# Redesigning a minibinder against CheW

The target is the chemotaxis protein CheW from a Thermoprotei archaeon.

Target sequence: MQVASLRGEGGEELQMVIFKLGDETFGVDVHQVREIIKMKEYTRIPNAPPYIRGVINLRGQITVIIDLQKIFNMRSGSVESSDSRIIIVDAKDANVGIMVDAVLGVTRIQRKNVEPPPLLSKSKNLEFIKGIAKHGENLVIIIDLEQLLSHIKNTEASTVEIGGEATSVENPGP

Starting binder sequence: GMEFTAEELEKMSNEELKRVLKEVVDALVYRGEERYYELALIIVLILLIRDVDDDEDIRRFMRYRERRRRQ

Predicted structure:
Amino acid sequence: MQVASLRGEGGEELQMVIFKLGDETFGVDVHQVREIIKMKEYTRIPNAPPYIRGVINLRGQITVIIDLQKIFNMRSGSVESSDSRIIIVDAKDANVGIMVDAVLGVTRIQRKNVEPPPLLSKSKNLEFIKGIAKHGENLVIIIDLEQLLSHIKNTEASTVEIGGEATSVENPGP
Amino acid sequence: GMEFTAEELEKMSNEELKRVLKEVVDALVYRGEERYYELALIIVLILLIRDVDDDEDIRRFMRYRERRRRQ
Repeated sequence: MQVASLRGEGGEELQMVIFKLGDETFGVDVHQVREIIKMKEYTRIPNAPPYIRGVINLRGQITVIIDLQKIFNMRSGSVESSDSRIIIVDAKDANVGIMVDAVLGVTRIQRKNVEPPPLLSKSKNLEFIKGIAKHGENLVIIIDLEQLLSHIKNTEASTVEIGGEATSVENPGP
Repeated sequence: GMEFTAEELEKMSNEELKRVLKEVVDALVYRGEERYYELALIIVLILLIRDVDDDEDIRRFMRYRERRRRQ
């Protein structure tokens, strides 16, 4: 039996899920992605921050859905389509879903091609960017998911508990 | 060769990917061959992007991944 292997394993390359938000291309490390699902109806949370779209019940676990375009203060230019997806990422205490306009695929990015964000790193919202890499003719904005998720948890802990409340709250679902 | 990039896996048909996934998941689950974990993960993600989510080997990998995360 011959089992295929993955070229580029080890520390020299990053394996990334690449996705679109508006006109921009983003990437997250494949190891931080639990699954990728079609759009689902979500339950809105009253008085949540604008970047919190709501919650979904995913196989009995409440998952908070976030809008990265709001976090990065992007111009909204996309309409939800059949290409839209939710990327479920692993947070230590809970799972979080990122609404994206399309998932472009899985690709390799060489670590040596990852550069720190330029002067934009002074912005509070840009602290969630690990780096920027060239992929073909395009730039890929690599997200620091740990920093992003830590920020969301700390911001919500004093007013609205999203991750912890999601695990302890029972709502009738379909 | 015997090695694939993520881009090369993206070119495979669903049937080819499922066949490779079965072999890789068998190696992970029954033989403990951890070197295949990333390959299995990438194949599963590609299939999920293609809306292939009702596959026994995807479910086996997800169970393996959950167990691995708890350990």

All structures and effects on binding described here are computer predictions, not laboratory measurements.

## Trial 1: E7L

E7, in the binder's first helix, forms a salt bridge with the target's R108 and hydrogen bonds to T107 and the R108 backbone. The binder bearing E7L is predicted to engage the target far less tightly than the starting design, which remains the running best. Leucine finds no lasting partner, and binder A6 and I46 lose target V106. This spot probably needs the charge and hydrogen bonding that glutamate supplies.

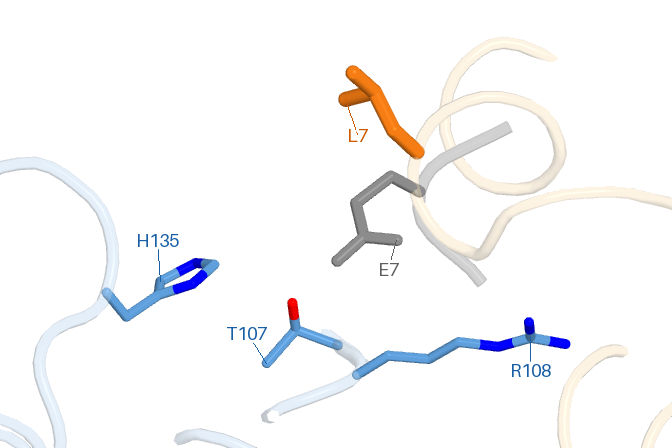
E7L near target T107 and R108, with the old side chain gray, the new one orange and target residues blue. Here and below, any dashes link polar atoms that lie close in one sampled model; only those that persist from model to model count as bonds in the text.

## Trial 2: M2E and L48V

M2, in the binder's opening loop, pairs backbones with target S5, while L48 in helix 3 rests against target E35. For this variant, the predicted strength of binding shrinks, and it is set aside. E2 keeps the pairing and adds a hydrogen bond to S5. V48 touches target I36 instead of E35, and binder D51 loses target K38. Valine may be too short, although the two changes cannot be separated.

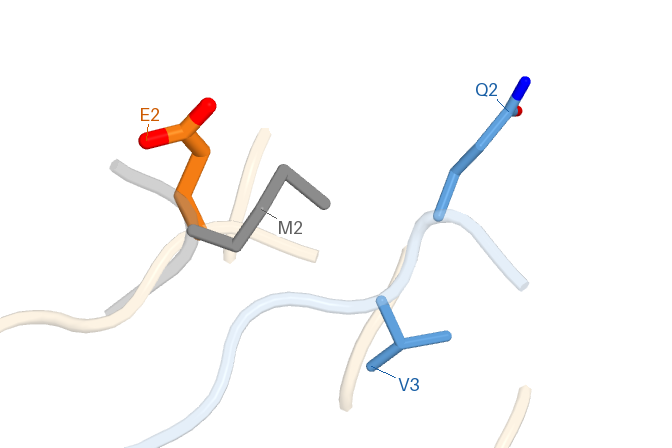
M2E beside target Q2 and V3.

## Trial 3: I42Q

I42, in the binder's third helix, nestles among target L6, Q15 and V106. In the I42Q variant, the binder's modelled hold on the target is weaker, so isoleucine stays. Glutamine still reaches L6 and V106 but loses Q15, and binder A6 slips away from V106 and T107. A polar amide is probably a poor match for this largely hydrophobic patch.

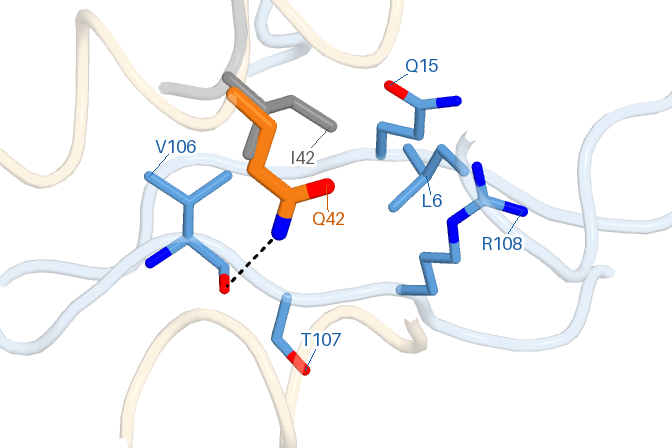
I42Q among target L6, Q15 and V106.

## Trial 4: A6K

A6, in the binder's first helix, lies against target V106 and T107. The binder bearing A6K is predicted to engage the target far less tightly than the running best does, and is dropped. Lysine keeps both contacts and adds a hydrogen bond to the V106 backbone, but its neighbors suffer: T5 loses target R7 and R108, and E7 loses its hydrogen bond to T107. The longer side chain may displace this stretch of the binder.

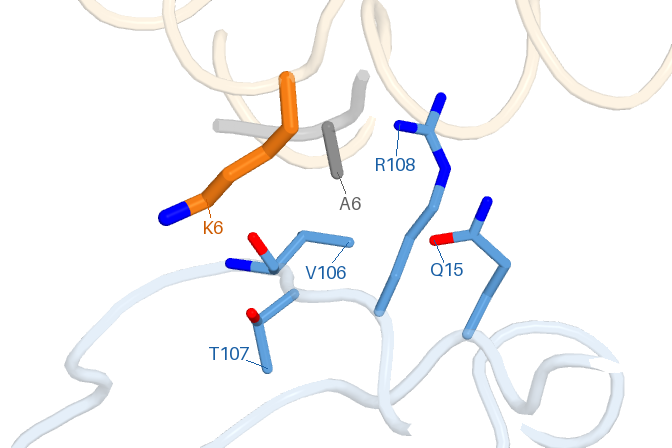
A6K beside target V106, T107 and R108.

## Trial 5: E10D and D51P

Binder E10, in helix 1, hydrogen bonds to the backbone of target V106. D51, in the loop after helix 3, touches target K38 and forms a salt bridge with R85. For this variant, the predicted strength of binding shrinks sharply, and neither change is kept. The model cannot place the binder reliably, so the new contacts are unknown. Aspartate may fall short of V106, and proline removes a charge and restricts the backbone. Either could be responsible.

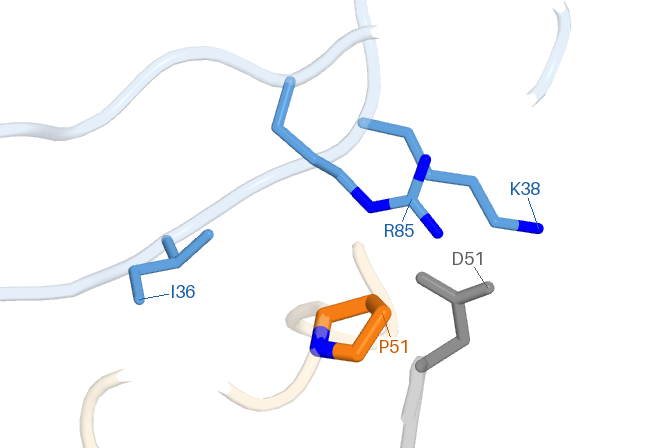
D51P, overlaid on the earlier design's pose, near target I36, K38 and R85.

## Trial 6: T5I and R65Y

The binder's loop residue T5 touches target R7 and R108. R65, in helix 4, lies along target R34 and hydrogen bonds to the backbones of V33 and R34. In this variant, the binder's computed hold is much weaker, and the running best stands. I5 keeps both contacts. Y65 still touches R34 but trades the backbone bonds for one to target D90. That trade may be costly, though T5I could also contribute.

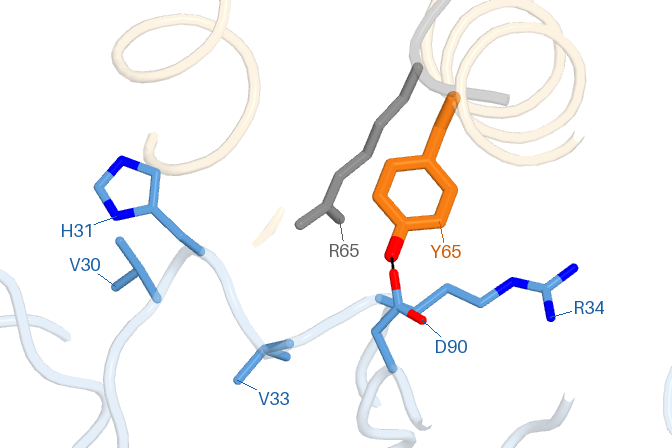
R65Y near target V33, R34 and D90.

## Trial 7: M2E and L41H

Binder M2 pairs backbones with target S5, and L41 in helix 3 leans on target V30 and H31. The binder bearing M2E and L41H is predicted to engage the target more tightly, and becomes the running best. E2 again adds a hydrogen bond to S5, while H41 bonds to the backbones of target V30 and V33. These bonds may help, but neither change is tested alone. Since M2E also appeared in trial 2, suspicion for that loss now leans toward L48V.

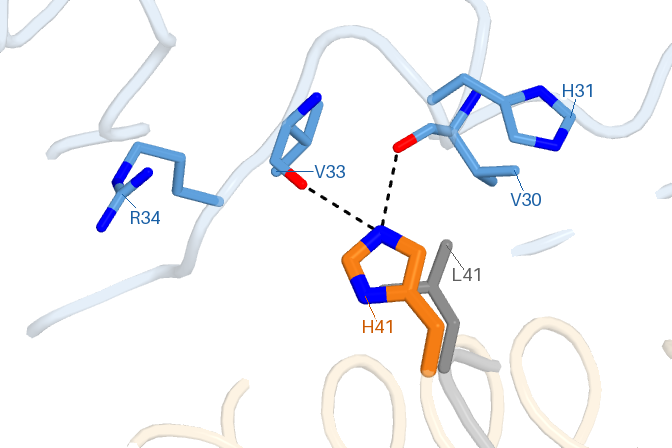
L41H beside target V30, H31 and V33.

## Trial 8: A27L and L48E

A27, in the binder's second helix, touches target V3, and L48 now contacts target E35 and I36. For this variant, the predicted strength of binding persists at about the same level, and the changes are not adopted. L27 still touches V3. E48 keeps both contacts and adds a hydrogen bond to the I36 backbone, but brings a negative charge close to E35. Repulsion may cancel the benefit of the bond, with the effect of A27L unresolved.

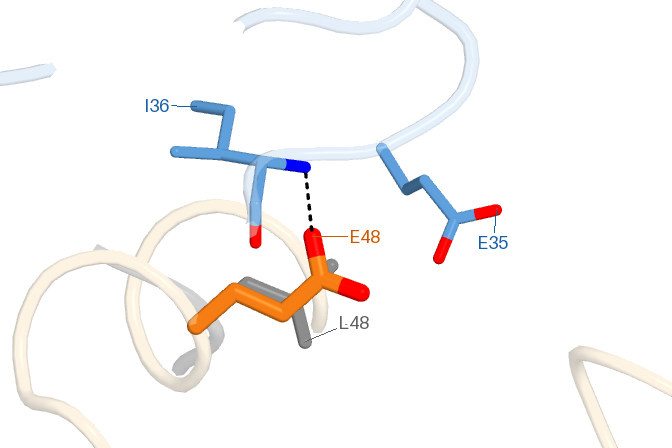
L48E beside target E35 and I36.

## Trial 9: A6L and L48I

Binder A6 sits against target V106 and T107, and L48 against E35 and I36. In this variant, the binder's modelled hold is much weaker, so both changes are discarded. L6 additionally reaches target R108, but binder T5 loses that residue and E7 loses both its hydrogen bonds. I48, like valine before it, touches only I36. Crowding at position 6 and an ill-fitting branched side chain at 48 are both plausible causes.

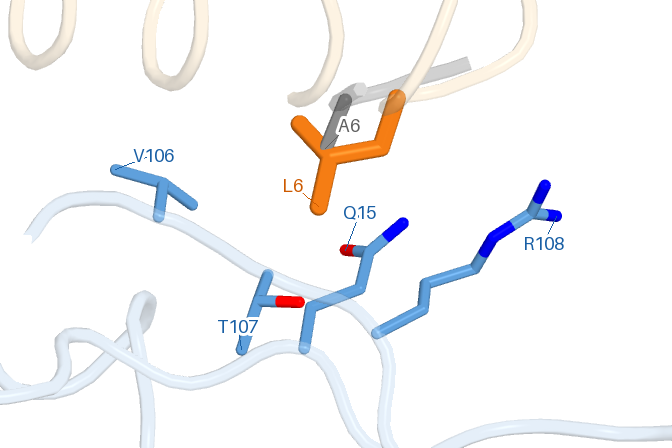
A6L beside target V106, T107 and R108.

## Trial 10: A6M and R65E

Binder A6 contacts target V106 and T107. R65 bonds to the backbone of target R34, with the two positive side chains close together. The binder bearing A6M and R65E is predicted to engage the target about as tightly as the running best, which is retained. The methionine reaches on to target Q15 and R108, again at the expense of E7's hydrogen bonds and T5's contact with R108. E65 turns repulsion into a salt bridge with R34, which may offset a cost at position 6.

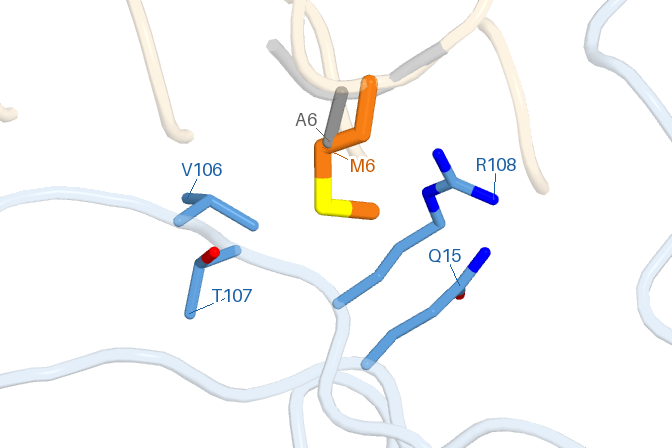
A6M among target Q15, V106, T107 and R108.

## Trial 11: M62N

M62, in the binder's fourth helix, rests against target E35. For the M62N variant, the predicted strength of binding shrinks, so methionine stays. Asparagine makes no persistent contact, probably because it is too short to reach E35. Binder E3 also loses target R7, a distant effect that the local contacts do not explain.

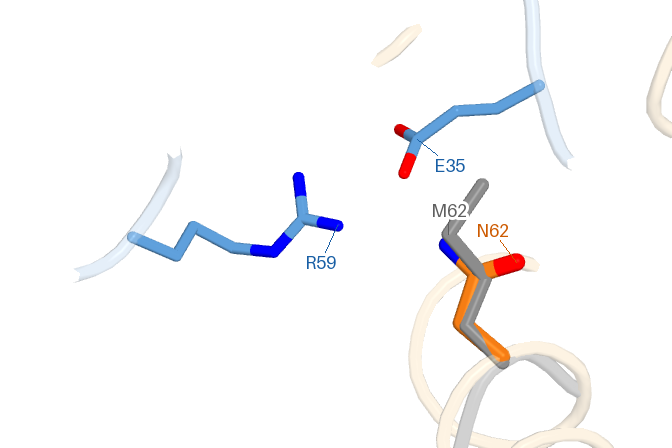
M62N near target E35 and R59.

## Trial 12: H41L and R65Q

Binder H41 hydrogen bonds to the backbones of target V30 and V33, while R65 bonds to the R34 backbone despite their like charges. In this variant, the binder's computed hold is stronger, making it the running best. The restored L41 meets V30 and H31 again, and binder I42 gains V30 and V106. Q65 keeps the backbone bond without the repulsion, a plausible benefit, though it is not isolated. Histidine at 41 is evidently not required for a predicted gain over the start.

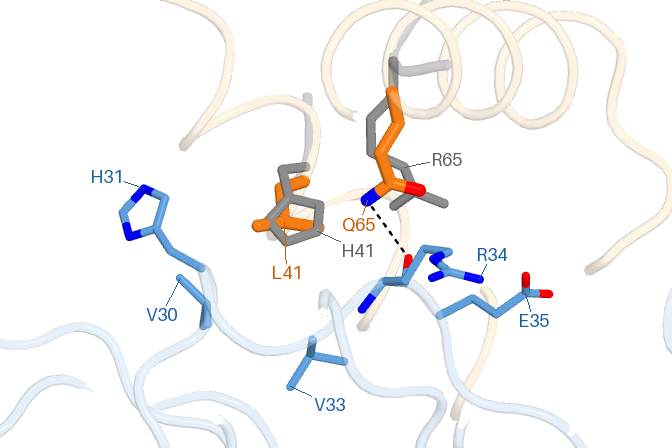
H41L and R65Q near target V30, H31, V33 and R34.

## Trial 13: F4M and A6M

F4, in the binder's opening loop, touches target A4 and pairs backbones with S5 and R7. Binder A6 lies against target V106 and T107. The binder bearing both methionines is predicted to engage the target less tightly than the running best does, and is dropped. M4 preserves the contacts of F4. M6 again reaches Q15 and R108, while binder T5 loses R108 and I42 loses target L6 and Q15. M6 may crowd its neighbors, although a cost from F4M cannot be excluded.

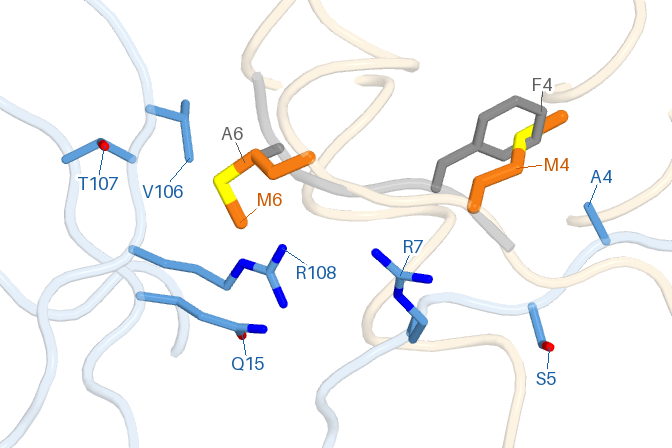
F4M and A6M near target A4, S5, R7, Q15 and V106.

## Trial 14: E38P

E38, early in the binder's third helix, contacts target L6 and H31. For the E38P variant, the predicted strength of binding persists roughly unchanged, and glutamate is retained. Proline touches target E9 and H31, while binder L45, I46 and L48 each lose a hydrophobic contact. Helices often tolerate proline near their start, and the glutamate's charge appears dispensable here.

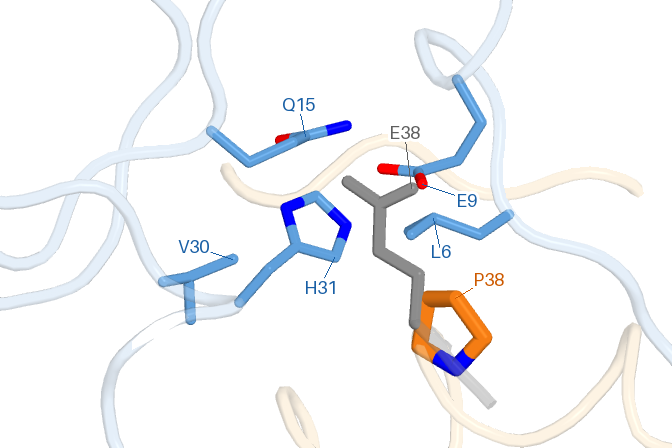
E38P near target L6, E9 and H31.

## Trial 15: L48Q

Binder L48 lies against target E35 and I36. In the L48Q variant, the binder's predicted hold is stronger, and the change is kept. Glutamine preserves both contacts and hydrogen bonds to the I36 backbone, while the backbone of binder I49 gains a bond to target R85. Glutamate made these bonds too, but glutamine puts no negative charge beside E35, which probably explains the advantage.

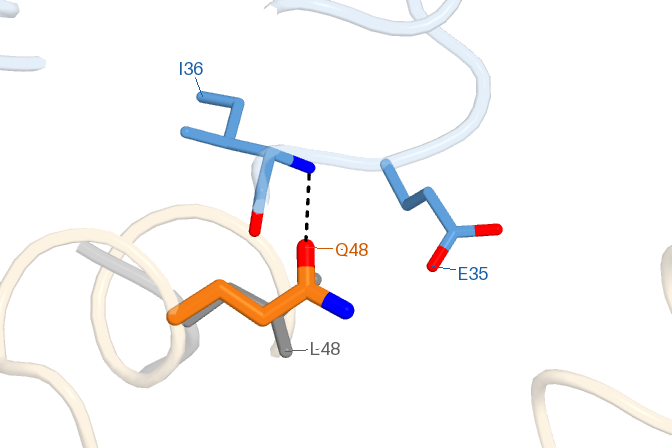
L48Q beside target E35 and I36.

## What this target wants from a binder

The best design overall comes from trial 15 and carries M2E, L48Q and R65Q. It is predicted to bind far more strongly than the starting design, with a confidently modelled interface.

Final binder sequence: GEEFTAEELEKMSNEELKRVLKEVVDALVYRGEERYYELALIIVLILQIRDVDDDEDIRRFMRYQERRRRQ

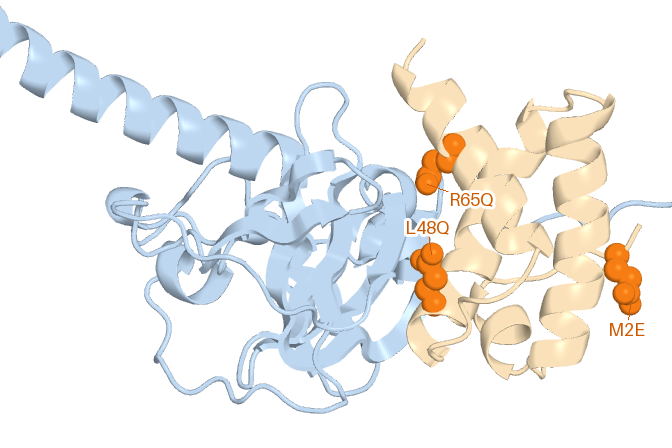
The final complex, with the target pale blue, the binder pale orange and side chains that differ from the start as orange spheres.

The predictions favor a hydrophobic face on the binder's third helix. L39, L41, I42, L45, I46 and I49 cover a target surface that includes L6, V30, V33, I36, V103 and V106. Of these, only positions 41 and 42 were varied: 41 accepts histidine, whereas 42 prefers isoleucine to glutamine.

At the binder's N-terminal end, the modelled interface relies on backbone pairing with target S5 and R7, and on glutamate at 7 to engage T107 and R108. A small residue at 6 looks safest, since every larger one disturbed its neighbors. Binder E10 and D51 seem worth preserving, though they were only changed together.

Along target R34 to I36, the predictions favor long, neutral side chains: methionine at 62, and glutamine at 48 and, less certainly, at 65, where each can bond to the target's backbone. They suggest avoiding valine or isoleucine at 48, a short side chain at 62, and like charges beside R34 or E35.